Mutants of an antibody Fv directed at UPF0235 protein CFBP5473_02095

The target is UPF0235 protein CFBP5473_02095 from Rhizobiaceae: MEHHLSDGRLSQGEAWQQFGDHLRLSVRLTPSGGRDSIDGLEQDADGQTFVKARVTAVPENGKANKALVALLSKSLKRPKSSITFISGETSRKKILRLDGEPEDLIISLQKLLSL

The starting Fv, with heavy chain (HC) and light chain (LC) each numbered sequentially, is: VH: EVQLVESGGGLVQPGRSLRLSCTASGFSLNAVLMDWVRQAPGKGLEWVAEIVSYGSRTHTEYAESVKGRFTISRDDSKSIVYLQMNSLRTEDTALYYCTRMVTRKIGPGGEEGEAVWGKGTTVTVSS VL: DIQMTQSPSSVSASVGDRVTITCRASQSIDDYLNWYQQKPGKAPKLLIYKASNLASGVPSRFSGSGSGTDFTLTISSLQPEDFASYFCQQRYSDVITFGGGTKVEME

This is the structural model for those sequences.
Amino acid sequence: MEHHLSDGRLSQGEAWQQFGDHLRLSVRLTPSGGRDSIDGLEQDADGQTFVKARVTAVPENGKANKALVALLSKSLKRPKSSITFISGETSRKKILRLDGEPEDLIISLQKLLSL
Amino acid sequence: EVQLVESGGGLVQPGRSLRLSCTASGFSLNAVLMDWVRQAPGKGLEWVAEIVSYGSRTHTEYAESVKGRFTISRDDSKSIVYLQMNSLRTEDTALYYCTRMVTRKIGPGGEEGEAVWGKGTTVTVSS
Amino acid sequence: DIQMTQSPSSVSASVGDRVTITCRASQSIDDYLNWYQQKPGKAPKLLIYKASNLASGVPSRFSGSGSGTDFTLTISSLQPEDFASYFCQQRYSDVITFGGGTKVEME
């Protein structure tokens, strides 16, 4: 299947990847935004899907990253300690680890993204 | 084409049971929030129940007015969402809609998850 | 449960009028507020999601504003097809609630 040639039929590159005891979540973060918010899904040119997030915090000194963890913790009703970075700490595109039962986490994300 | 079709409504006496079905086509129910919303004649909209499943996990929520009497469930192989309504009362009389209330953009290509409603099925609870 | 109070319950208006409908939540729902239009005998149609975003295919004469507890739907210049009932709906909590509705009818 030549999926790079098919417009409109892109298989979801899911914004998450399921593991046995955690979920990896792909996020695109906009710092210095108008408010802290989870804004939906976005797919880049390579077909990778990201959760869009905004925080009011500035990008410097890890402030935006800390605000992102707080936003996800509040939005998913999970402890901040269960949310850690895998990659992208200095990039707008990030991968985070969410500890917990992966199928319940996916349901929580779908509830959040269906607002 | 995305479509939701409700069935199973009818006239029943108080205290009896009825099962509504919602047949979904054009999309997978996996990880999709599905809701029942009802509307009594001449009245506003009242949310009834919601279901979402992924893998072996299922989450449900109910309006207080139906909790303990109604059960939402689904059969993914048939792409059907059910509403089992037990101990029916006259105040349950309504047009029952099945809906997918998706309200967020999906992906950078801009495809939006559209809200989808069926035409509804009428339940009349009367002596 | 989060109670949603709409006002007015009805409004009489003419084509071309500016119509404003308000919705008040019993507690903060941030911006997790949707607006629906419903014509007689038809299913509801989503107009506005997340307080201020137009749904696909909705004309720009419709706009939404507000956050927290107070929200407004505005029709800038009423058209004949806009005579309908309008409902707000919160999805902040797991228990979804609608406002009581506002009927917009021809004067």

All structures and binding outcomes here are computed predictions, not measurements.

Mutant 1. The starting Fv, as the first template, receives HC R57Y and HC P108H. In CDR-H2, R57 lies against target E103 and forms salt bridges with E101 and D104; in CDR-H3, P108 rests on target Q43 and D44. With this pair, predicted binding goes down sharply, and the template is kept. No reliable pose emerges. Removing a positive charge from an acidic patch is a plausible cause, although the two mutations cannot be separated.

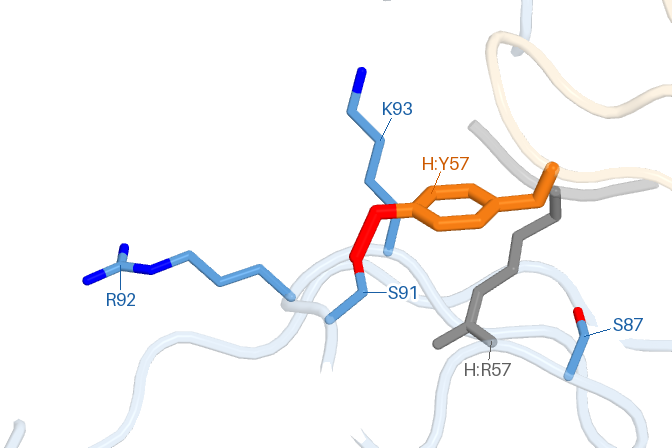
HC R57Y, with the old binder overlaid on the new pose, the old side chain gray, the new one orange and target S87, S91, R92 and K93 blue. Throughout, dashed lines are the polar contacts of just the one model drawn; the text follows the consensus of the predictions, so the two can differ.

Mutant 2. LC Y32H changes a CDR-L1 tyrosine that contacts L115, the target's last residue. This binder is predicted to bind about as strongly as the template, which stays. Histidine still meets L115, suggesting that either ring serves. Elsewhere, HC P108 leaves target Q43 and LC K50 loses its hydrogen bond to target S37, at little apparent cost.

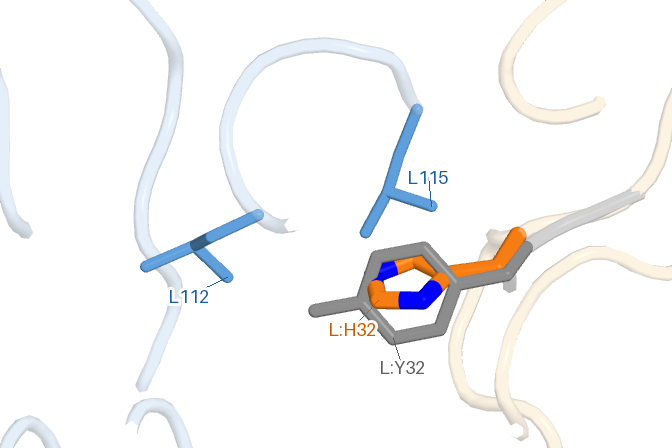
LC Y32H is shown with target L112 and L115.

Mutant 3. LC R91Y replaces a CDR-L3 arginine that also lies against target L115. Applied to this binder, it is predicted to be highly detrimental to binding, and it is dropped. The complex cannot be modelled with confidence, so there are no contacts to explain the result. A rigid ring may fit poorly where a flexible, charged side chain sat.

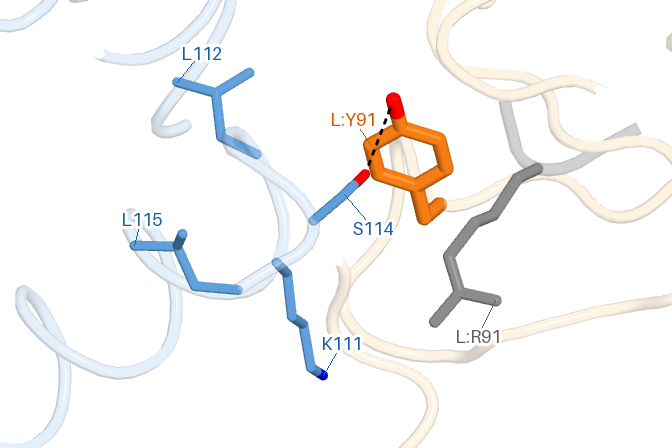
LC R91Y is shown with target K111, L112, S114 and L115.

Mutant 4. HC L33W in CDR-H1 is paired with HC G55R in CDR-H2. L33 sits against Q110 and K111 of the target's C-terminal helix, while G55 only grazes target E103. Taken together, the mutations appear to strongly disfavor predicted binding, and neither is kept. The binder's placement becomes uncertain. Both add bulk near the helix, so crowding is possible at either position.

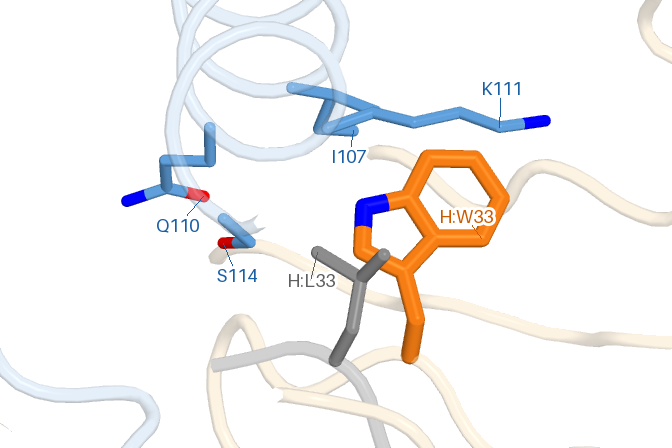
HC L33W is shown with target I107, Q110, K111 and S114.

Mutant 5. HC Y54T accompanies LC D94E. In CDR-H2, Y54 covers target E103, I106 and I107; in CDR-L3, D94 scarcely reaches target K111. Predicted binding goes down steeply, leaving the template unchanged. E94 forms a salt bridge with K111, but T54 only skims the helix. HC S56 also loses its backbone hydrogen bond to target E103, and HC R57 its packing against target D104. Losing the ring's hydrophobic cover probably outweighs the new charge pair, though neither mutation is isolated.

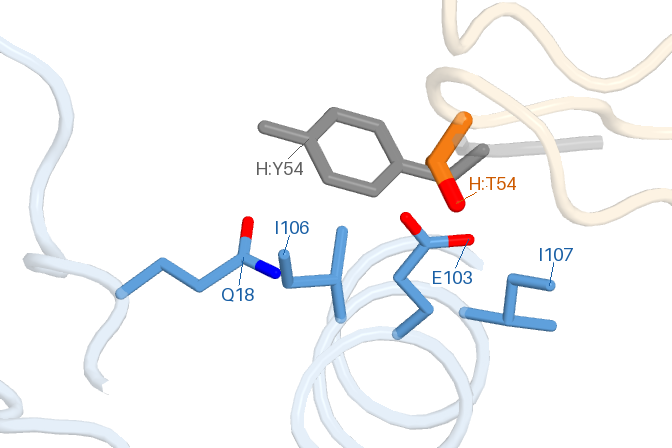
HC Y54T is shown with target Q18, E103, I106 and I107.

Mutant 6. HC G107T adds a side chain at a CDR-H3 position in marginal contact with target Q43. This binder is expected to bind about as well as the template and is not carried forward. T107 just brushes target L41, HC R104 gains a hydrogen bond to the backbone of target D39, and HC P108 leaves Q43. These small changes may cancel.

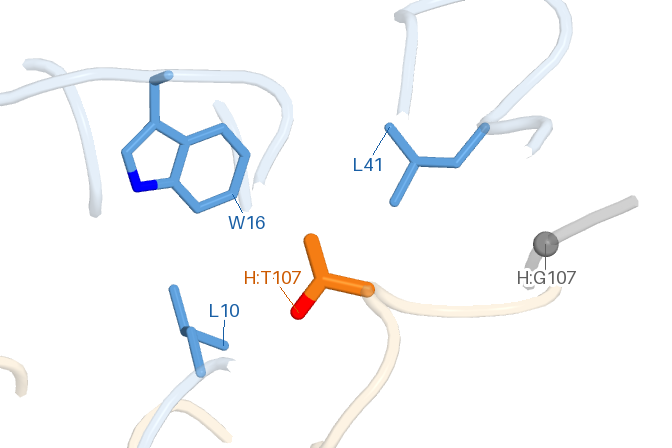
HC G107T is shown with target L10, W16 and L41, the old binder overlaid on the new pose.

Mutant 7. HC Y54P replaces the CDR-H2 ring that covers target E103, I106 and I107. The mutation is predicted to be detrimental to binding, so tyrosine stays. Proline keeps both isoleucine contacts but not E103. HC R57 trades packing against target D104 for a backbone hydrogen bond to E103, and HC I106 gains a backbone hydrogen bond with target L41 and contact with target K52. A small side chain seems unable to replace the broad aromatic surface.

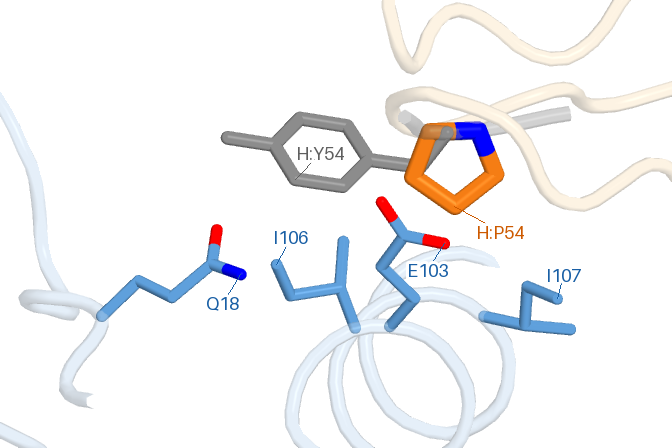
HC Y54P is shown with target Q18, E103, I106 and I107.

Mutant 8. HC R104T shortens a CDR-H3 arginine that hydrogen-bonds to the backbone of target L112 and L113 and lies along L113 and L115. Taken on its own, it appears to disfavor predicted binding and is set aside. Threonine contacts target L41 instead, and HC P108 leaves target Q43. The short, polar side chain probably offers the terminal leucines too little surface to make up for the lost contacts.

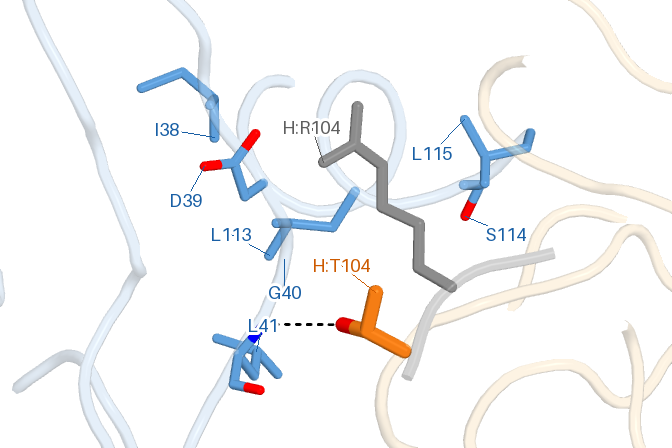
HC R104T is shown with target I38 to L41 and L113 to L115.

Mutant 9. HC R104I replaces the same arginine, with its contacts to target L112, L113 and L115. Predicted binding goes up, and this mutant becomes the template. In a shifted pose, I104 nestles against target G40 and L115 and makes backbone-to-backbone hydrogen bonds with L41 and L113. HC T103 now meets L41 and HC I106 meets target D39 and G40, while HC P108 leaves target Q43 and LC K50 loses its bond to target S37. Larger and more hydrophobic than threonine, isoleucine may seat the loop between the target's strand and C-terminus.

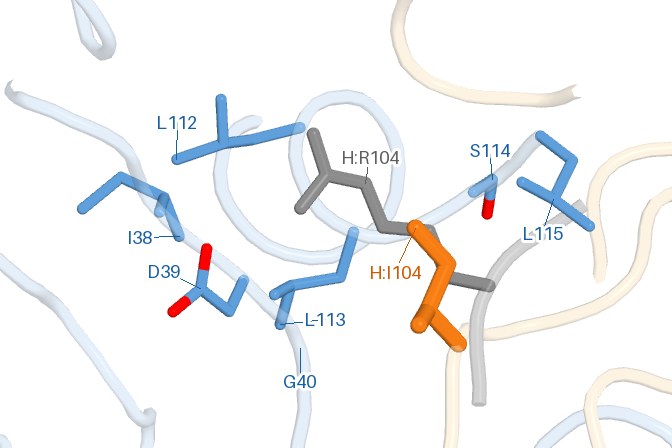
HC R104I is shown with target I38 to G40 and L112 to L115.

Mutant 10. HC V32L enlarges a CDR-H1 residue that has no persistent contact with the target. This binder is predicted to bind about as strongly as the template, so valine remains. Leucine makes no lasting contact either, which probably explains why the extra carbon matters little.

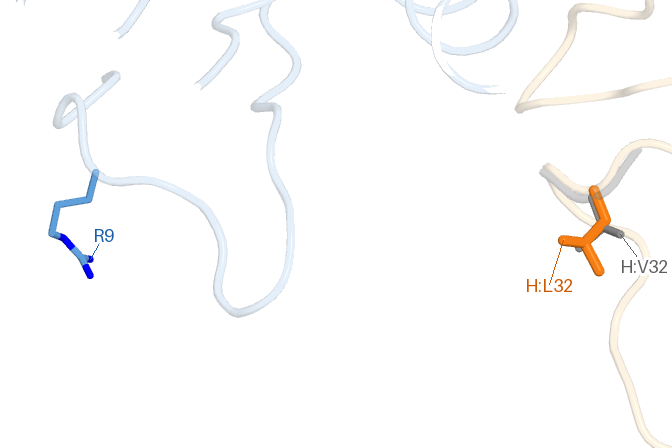
HC V32L is shown with target R9.

Mutant 11. HC A31L is combined with HC E112T. In CDR-H1, A31 touches target R9 and Q110; in CDR-H3, E112 has no consistent target partner. The pair is predicted to be beneficial for binding, and both enter the template. L31 spans target I106, I107 and Q110, with a backbone hydrogen bond to Q110, and T112 contacts target L115. Better coverage of hydrophobic surface is the likely reason, and either mutation could contribute.

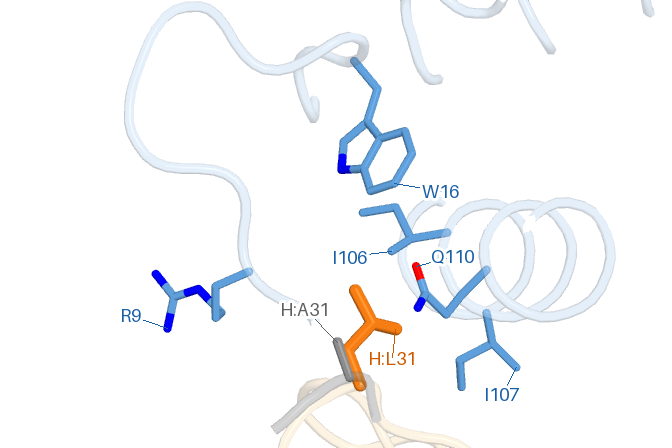
HC A31L is shown with target R9, W16, I106, I107 and Q110.

Mutant 12. HC I106Y and HC E111T both lie in CDR-H3. I106 contacts target D39, G40 and K52 and pairs its backbone with that of L41, while E111 only brushes target E2. Together they appear to disfavor predicted binding, and the template stands. Y106 touches G40 and L41 but lacks the backbone bond and the D39 and K52 contacts. T111 has no stable target contact, and LC D94 gains a salt bridge with target K77. The bulky ring may disturb pairing with the strand, though E111T could share the cost.

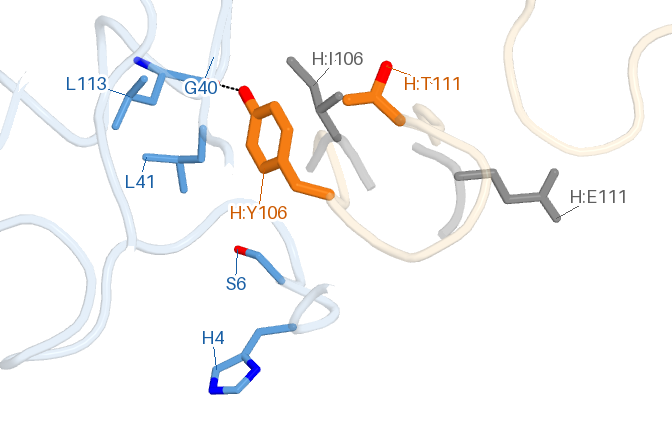
HC I106Y and E111T are shown with target H4, S6, G40, L41 and L113, the old binder overlaid on the new pose.

Mutant 13. HC S56T accompanies HC M101L. In CDR-H2, S56 hydrogen-bonds to target E103 through both backbone and side chain; in CDR-H3, M101 hardly reaches target S114 and L115. Predicted binding goes up, and both join the template. T56 preserves the bonds to E103, L101 settles against S114 and L115, and HC L33 gains contact with S114. The contacts suggest a closer fit around the target's tail, but a contribution from T56 cannot be excluded.

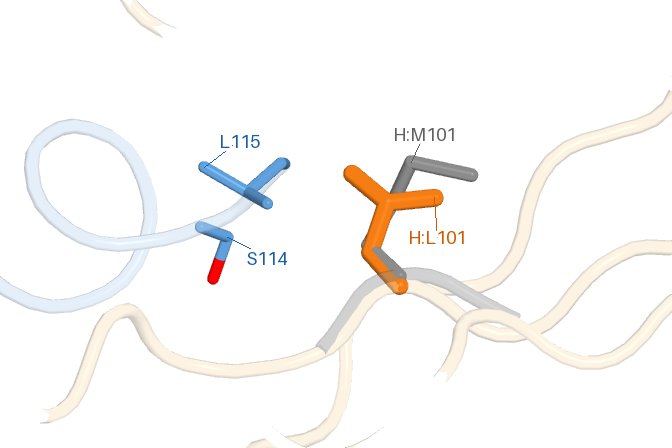
HC M101L is shown with target S114 and L115.

Mutant 14. HC I104V is paired with LC D31G. I104 contacts target G40, L113 and L115, with backbone bonds to L41 and L113. In CDR-L1, D31 forms a salt bridge with target R35 and a hydrogen bond to S37. This binder is predicted to bind far more weakly than the template and is discarded. The pose shifts: V104 merely grazes L113, G31 disengages, HC L101 leaves the target's tail and HC H59 leaves target K111, despite gains at HC L31, HC I106 and LC Y32. Reduced hydrophobic bulk, the lost charge pair or both may be responsible.

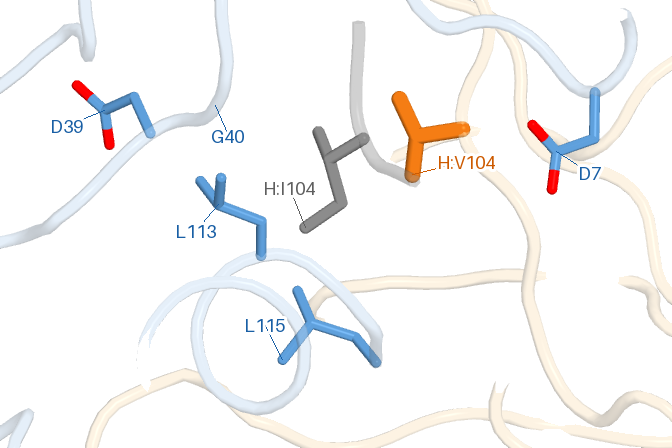
HC I104V is shown with target D7, D39, G40, L113 and L115.

Mutant 15. HC L31M changes the CDR-H1 leucine lying across target I106, I107 and Q110. Applied to this binder, it is predicted to be detrimental to binding, so leucine stays. Methionine keeps I106 and Q110, reaches target W16 and makes a backbone hydrogen bond to Q110, but gives up I107. HC H59 also loses its packing against target D104. Branched leucine may fit this helix face better than the more flexible chain.

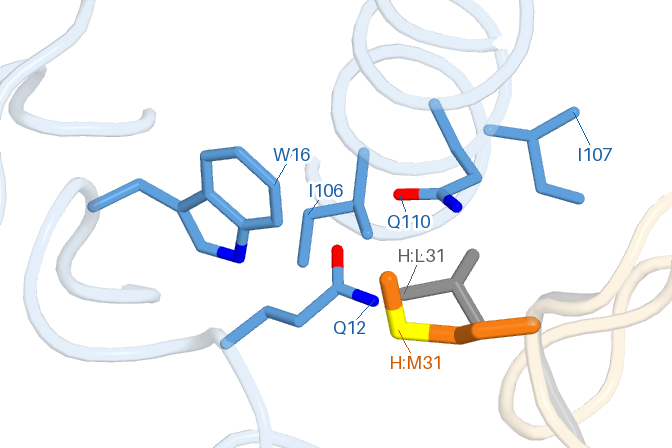
HC L31M is shown with target Q12, W16, I106, I107 and Q110.

The best design is mutant 13, which carries HC A31L, S56T, M101L, R104I and E112T. Its interface is confidently modelled, and it is predicted to bind far better than the starting Fv: VH: EVQLVESGGGLVQPGRSLRLSCTASGFSLNLVLMDWVRQAPGKGLEWVAEIVSYGTRTHTEYAESVKGRFTISRDDSKSIVYLQMNSLRTEDTALYYCTRLVTIKIGPGGETGEAVWGKGTTVTVSS VL: DIQMTQSPSSVSASVGDRVTITCRASQSIDDYLNWYQQKPGKAPKLLIYKASNLASGVPSRFSGSGSGTDFTLTISSLQPEDFASYFCQQRYSDVITFGGGTKVEME

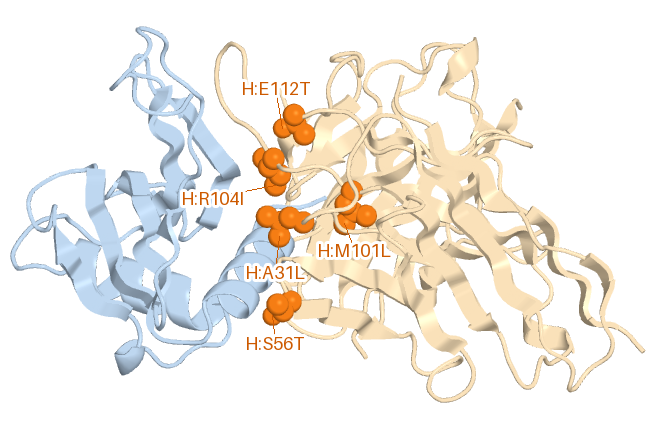
The final complex has the target in pale blue, the binder in pale orange and side chains that differ from the start as orange spheres.

The predictions favor hydrophobic cover of the target's C-terminal helix around I106, I107, Q110 and K111, supplied by leucines at HC 31 and 33, valine at HC 52 and an aromatic ring at HC 54. The adjoining acidic patch of E101, E103 and D104 is matched by a hydroxyl at HC 56, a positive charge at HC 57 and a hydrogen-bonding histidine at HC 59. They also favor branched aliphatic residues at HC 101, 104 and 106, where CDR-H3 engages the target's tail and its D39 to L41 strand through packing and backbone hydrogen bonds. Acidic LC D30 and D31 complement target K74 and R35, respectively.

The predictions disfavor proline at HC 54, threonine at HC 104, methionine in place of leucine at HC 31 and tyrosine at LC 91. Paired mutations suggest, less certainly, avoiding extra bulk at HC 33, 55 and 106, threonine at HC 54, valine at HC 104 and loss of charge at HC 57 or LC 31.